Researcher: The target is a gamma-glutamylcyclotransferase AIG2-like domain-containing protein from Vibrionaceae.

Target sequence: MYLFGYGSLMNPASRALTGDSGWACPVTVSGLSRHWSNVSEAFISPLVVLEGEGECNGVLVNIDPGSLPDFDRREAGYQRLQLAESNIVLPEDVILDGPVYVYVADARRAPDADKPIAQSYVDTVMAGCLRYSTDFARAFLTTTQGWEGAYHNDRSAPRYPRVAGVSDQDRIEIDRLMQNHLQGVVAPSVNF

Starting minibinder sequence: VTEEEVFKIQKEVAQDILELPDRAALRELQFELDEIHRNNGNDPDGAAEKLRALLERVREAKRQ

Modeller: Every structure and outcome here is a computed prediction, with no binding measurements behind it.

Researcher: What does Phe7→Gln do in the binder's first helix?

Modeller: It is predicted to be harmful. Phe7 rests against the target's Phe43, Ala157 and Arg159, while glutamine keeps only Arg159. A polar amide probably covers this greasy patch less well. The starting design remains the template, meaning the best design so far.

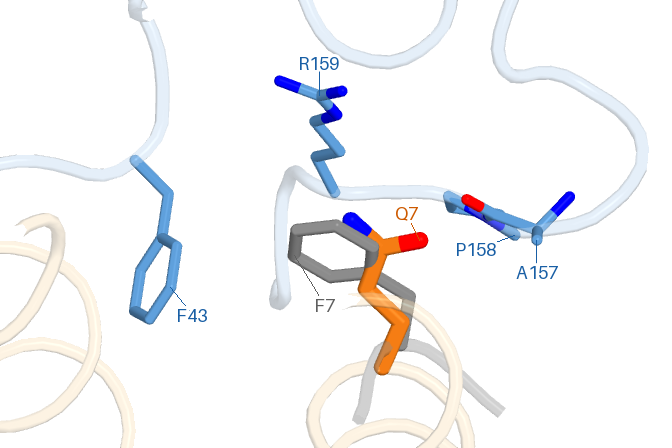
Phe7→Gln, with the old side chain gray, the new one orange, and target Phe43, Ala157, Pro158 and Arg159 blue. Dashes in these pictures mark polar contacts in a single prediction; a bond that most other predictions lack is treated as absent in the text.

Researcher: What about Leu33→Glu with Arg38→Lys, in the second helix?

Modeller: The pair is predicted to be harmful. In the template, Leu33 touches target Pro161, and Arg38 makes backbone hydrogen bonds with target Glu41 and Ala42. The candidate has no reliable placement. Lysine could make the same backbone bonds, so I suspect the charge beside proline, but neither edit is isolated.

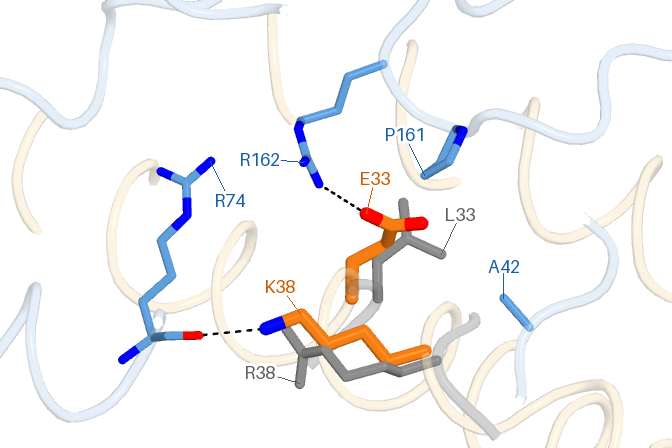
Leu33→Glu and Arg38→Lys beside target Ala42, Arg74, Pro161 and Arg162.

Researcher: And Asp34→Leu, on the same helix?

Modeller: That is predicted to be very harmful. Asp34 forms salt bridges with the target's Arg74 and Arg162, and with leucine the binder finds no dependable position. Leucine cannot balance those positive charges, which likely explains the loss.

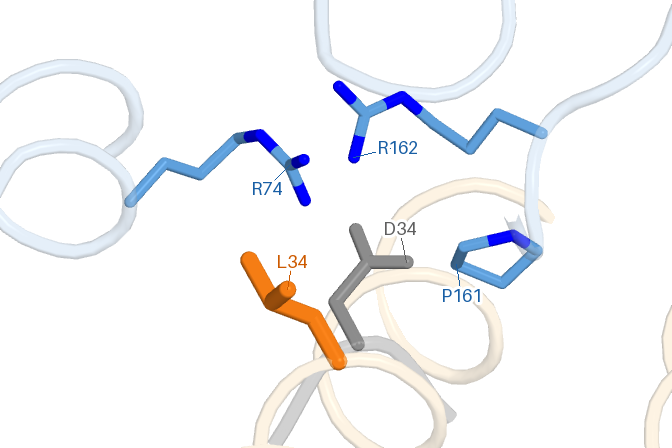
Asp34→Leu laid onto the template's pose, with target Arg74, Pro161 and Arg162.

Researcher: How does Asp34→Tyr fare?

Modeller: It is predicted to be harmful, and the binding arrangement is uncertain. Tyrosine can hydrogen-bond and stack against arginine, but cannot replace the salt bridges. The target's arginines seem to prefer a compact, negatively charged partner.

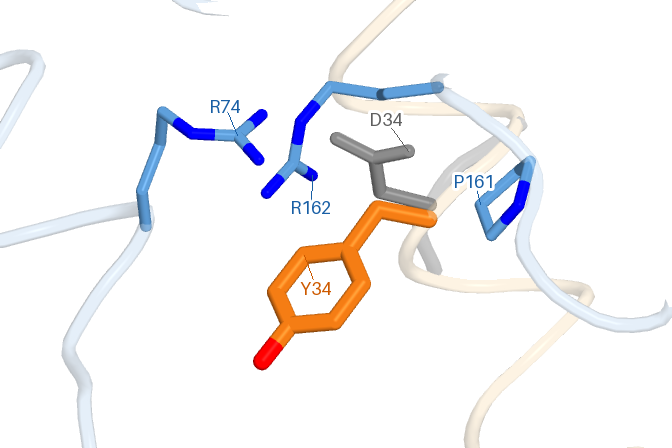
Asp34→Tyr overlaid on the template's pose near target Arg74, Pro161 and Arg162.

Researcher: What happens with Phe7→Trp?

Modeller: Tryptophan is predicted to be harmful. Its contacts cannot be read with confidence. It remains hydrophobic, but its double ring may be too bulky for the space phenylalanine occupies between target Phe43, Ala157 and Arg159.

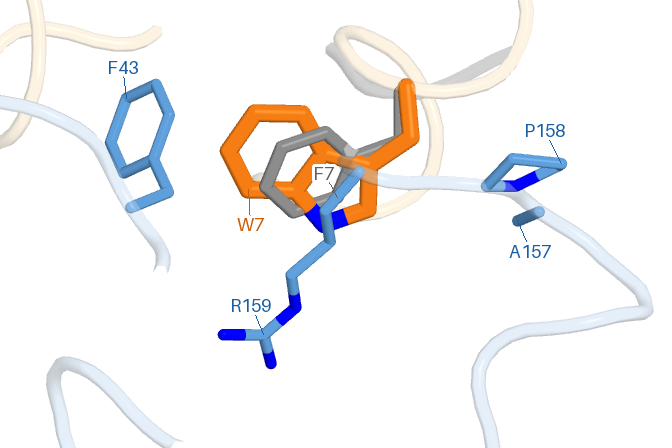
Phe7→Trp among target Phe43, Ala157, Pro158 and Arg159.

Researcher: Take Gln30→Arg in the second helix with Pro44→Trp in the third.

Modeller: Together they are predicted to be harmful. Gln30 lies against target Leu17 and Arg162, and Pro44 against target Phe43; the candidate yields no trustworthy complex. Arginine might repel Arg162, or tryptophan might crowd Phe43, but their effects cannot be separated.

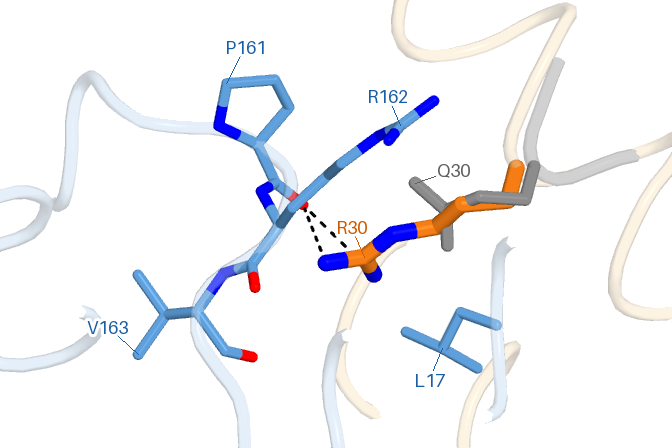
Gln30→Arg with target Leu17, Pro161, Arg162 and Val163.

Researcher: What of Leu26→Ile and Glu28→Tyr, both in the second helix?

Modeller: This combination is predicted to be strongly harmful. Leu26 contacts target Leu17 and Glu28 pairs with target Arg73, whereas the candidate's placement is unresolved. Tyrosine removes the charge needed for that salt bridge, and isoleucine branches closer to the backbone, which may alter packing. Either could contribute.

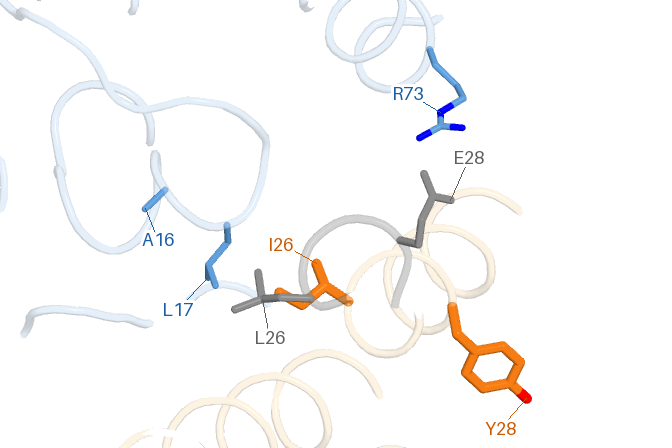
Leu26→Ile and Glu28→Tyr superimposed on the template's pose, with target Ala16, Leu17 and Arg73.

Researcher: How about Ala14→Pro in the first helix?

Modeller: It is predicted to be very harmful. Ala14 only grazes target Pro161, yet the candidate has no convincing docked position. The likely cause lies within the binder: proline lacks the backbone amide hydrogen a helix needs and tends to kink it.

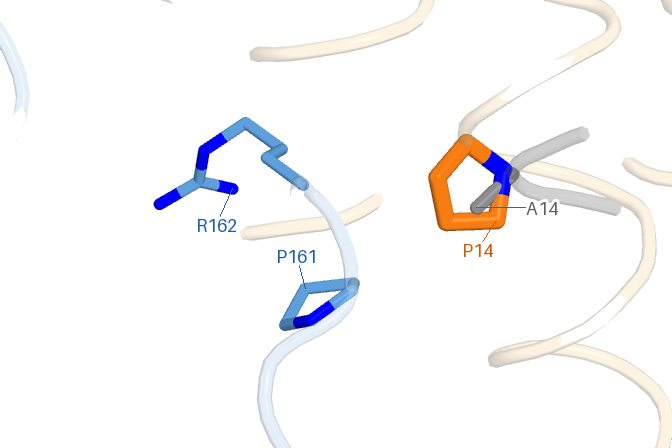
Ala14→Pro near target Pro161 and Arg162.

Researcher: What does Phe7→Glu give?

Modeller: Glutamate is predicted to be severely harmful, leaving the complex poorly defined. Target Arg159 might look like a charge partner, but phenylalanine uses it as a packing surface, along with target Phe43 and Ala157. Burying a carboxylate there probably costs more than any attraction repays.

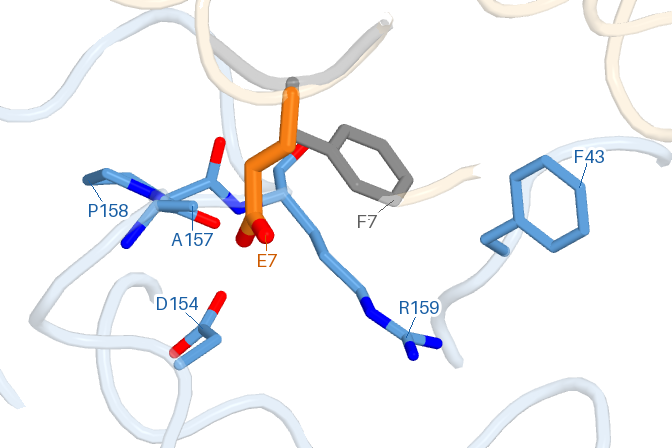
Phe7→Glu laid onto the template's pose, with target Phe43, Asp154, Ala157, Pro158 and Arg159.

Researcher: And Gln10→Ile, a turn further along?

Modeller: That is predicted to be highly harmful. Gln10 hydrogen-bonds to the backbone of target Pro158 and Arg159 and leans on Pro161. With isoleucine, no reliable arrangement emerges. Its side chain cannot form hydrogen bonds, so the binder plausibly loses an anchor on this loop.

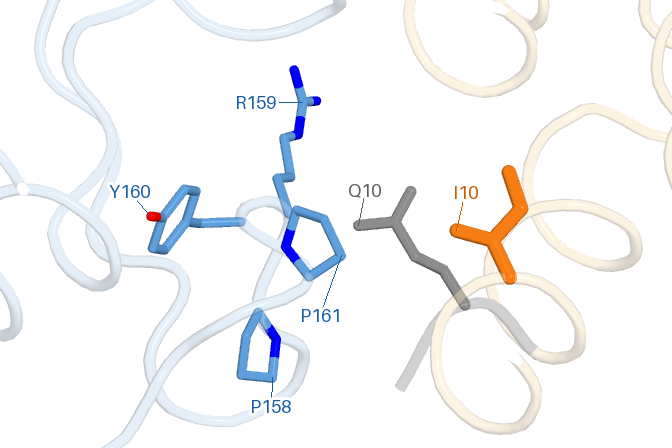
Gln10→Ile beside target Pro158, Arg159, Tyr160 and Pro161.

Researcher: What is the effect of His37→Thr in the second helix?

Modeller: It is predicted to be harmful. His37 spans target Ala42, Ile44 and Pro161 and hydrogen-bonds to the backbone of Arg159. Threonine retains only Pro161, apparently being too short to bridge these loops. Contacts also shift elsewhere, with binder Leu18 and Leu26 leaving target Leu17.

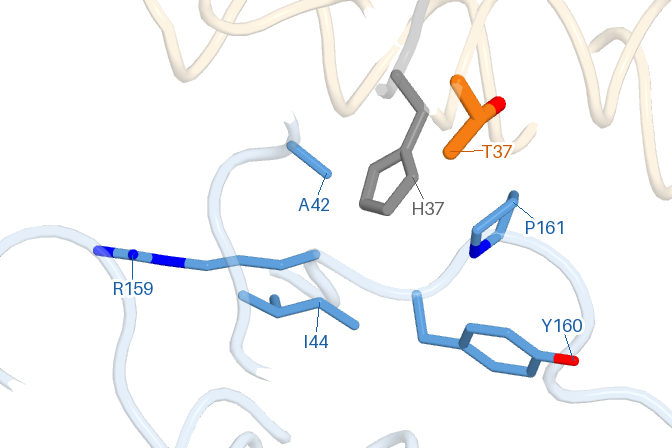
His37→Thr with target Ala42, Ile44, Arg159, Tyr160 and Pro161.

Researcher: How does Phe7→Ile fare?

Modeller: It is predicted to be helpful, and this candidate becomes the template. Isoleucine keeps the contacts with target Phe43, Ala157 and Arg159. Binder Val6 now reaches Phe43 while binder Pro44 leaves it, and binder Asn42 gains a backbone hydrogen bond with target Glu41. Set beside glutamine, glutamate and tryptophan, this suggests the site favors a compact hydrophobic group.

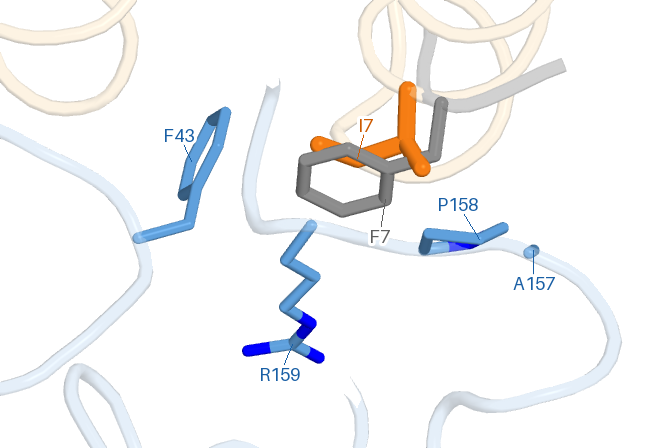
Phe7→Ile among target Phe43, Ala157, Pro158 and Arg159.

Researcher: On that template, what about Leu18→Glu in the first helix?

Modeller: The edit is predicted to be harmful. Binder Leu18 meets target Leu17, but glutamate finds no lasting partner, and binder Ile7 also slips off target Phe43 and Ala157. A charged group is probably a poor substitute in a leucine-to-leucine contact.

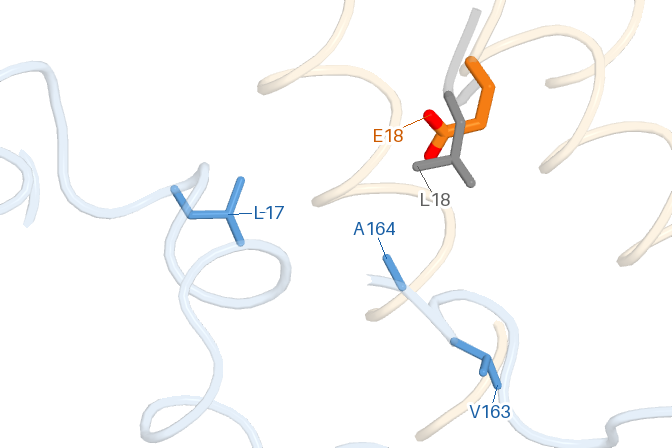
Leu18→Glu near target Leu17, Val163 and Ala164.

Researcher: And Glu3→Leu, near the start of that helix?

Modeller: Leucine is predicted to be helpful, and joins Ile7 in the template. It gives up the salt bridge to target Arg159 but stays against target Phe43, whose ring may prefer a nonpolar neighbor. Binder His37 also gains contact with Phe43, and binder Asn42 bonds to target Lys115, while binder Lys11 leaves target Pro158, so the cause may not be purely local.

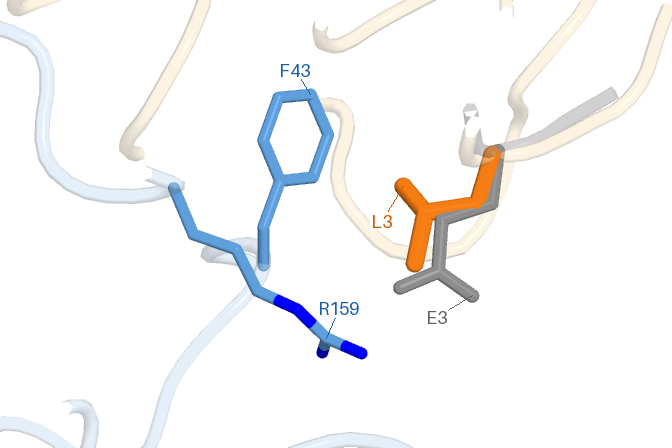
Glu3→Leu beside target Phe43 and Arg159.

Researcher: What does Leu18→Asp do?

Modeller: It is predicted to be harmful. Aspartate makes no consistent contact where leucine touches target Leu17, and binder Leu26 loses that residue too. As with glutamate, an acid seems to disrupt a small hydrophobic cluster.

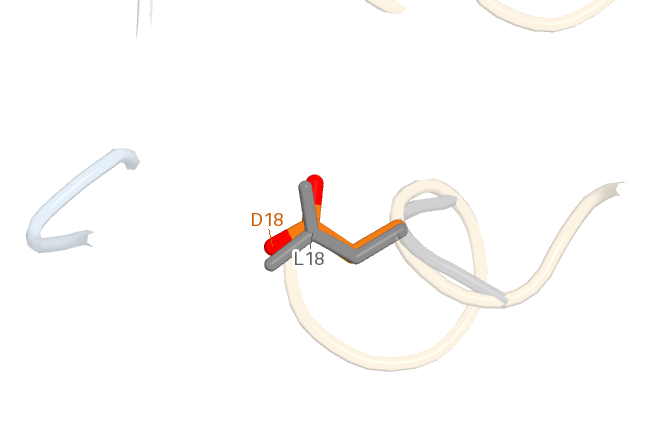
Leu18→Asp, with the template laid onto the candidate's pose and no target residue near enough to draw.

Researcher: What about Asn40→Arg, toward the end of the second helix?

Modeller: That is predicted to be very harmful. In this template, Asn40 shares a backbone hydrogen bond with target Glu41; the candidate cannot be placed reliably. That bond does not explain the result, since arginine has the same backbone. Its length or charge may be unwelcome against this loop.

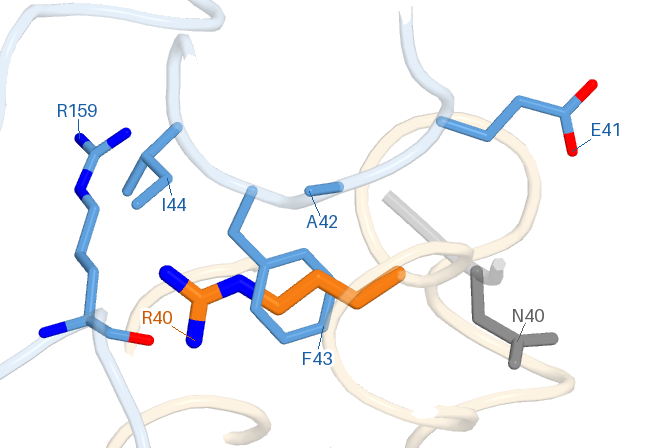
Asn40→Arg overlaid on the template's pose, with target Glu41, Ala42, Phe43, Ile44 and Arg159.

Researcher: How do Lys11→Asp in the first helix and Arg27→Tyr in the second fare together?

Modeller: They are predicted to be helpful, and both enter the template. Lys11 only brushes target Ser156, whereas Asp11 sits against target Pro158. Arg27 contacts target Thr18 and Gly19 and forms a salt bridge with Asp20. Tyr27 instead lies across target Leu17, Gly19 and Asp20, hydrogen-bonding to the Asp20 backbone. A flat ring may suit that surface, but neither edit can take the credit alone.

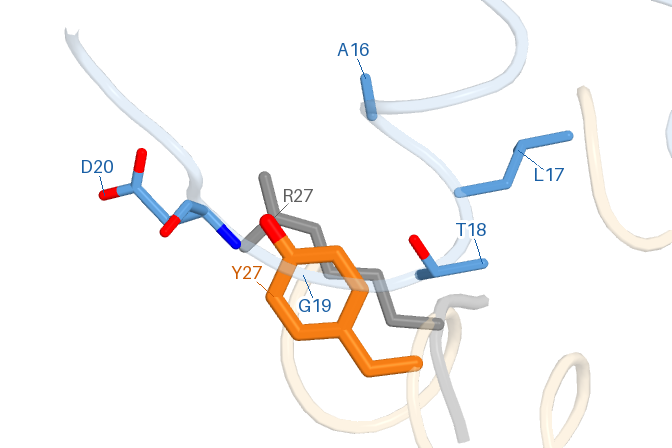
Arg27→Tyr with target Ala16, Leu17, Thr18, Gly19 and Asp20.

Researcher: And Asn40→Gln?

Modeller: It is predicted to be helpful and is kept. In the current template, Asn40 touches target Phe43 and hydrogen-bonds to its backbone. Glutamine preserves this and adds target Ala42, while binder Ala14 settles against target Pro161. The extra methylene seems to extend the amide's reach without arginine's bulk or charge.

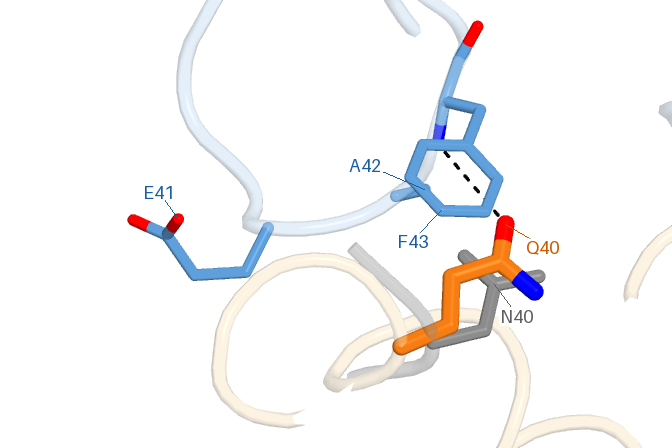
Asn40→Gln beside target Glu41, Ala42 and Phe43.

Researcher: Which design is best overall?

Modeller: The one carrying Glu3→Leu, Phe7→Ile, Lys11→Asp, Arg27→Tyr and Asn40→Gln. It is predicted to be far better than the start, with a confidently modelled interface.

Final sequence: VTLEEVIKIQDEVAQDILELPDRAALYELQFELDEIHRNQGNDPDGAAEKLRALLERVREAKRQ

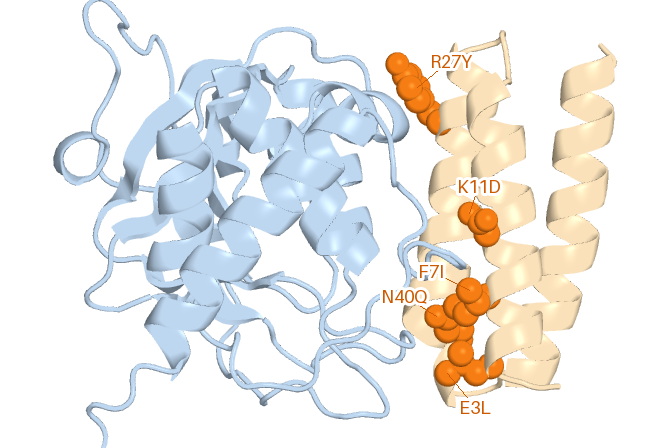
The final complex, with the target pale blue, the binder pale orange and side chains that differ from the start as orange spheres.

Researcher: What does this target want from a binder?

Modeller: The predictions favor medium-sized aliphatic side chains around target Phe43, supplied by binder Leu3 and Ile7, and a hydrophobic residue at binder position 18 facing target Leu17. They also favor specific polar groups on the binder: Asp34 for target Arg74 and Arg162, Gln10 for the backbone of target Arg159, and Gln40 for the backbone of target Phe43. Binder His37 appears to have the reach needed to link target Ala42 and Ile44 with Pro161. Binder Asp11 and Tyr27 are supported only as a pair.

On the binder, the predictions argue against polar or oversized residues at 7, isoleucine at 10, proline at 14, acids at 18, losing the charge at 34, shortening 37 and arginine at 40. The paired edits at 26 and 28, 30 and 44, and 33 and 38 are also disfavored, though individual blame is unclear. Salt bridges need judging case by case: those from binder positions 3 and 27 appear replaceable, while those from Asp34 look worth preserving.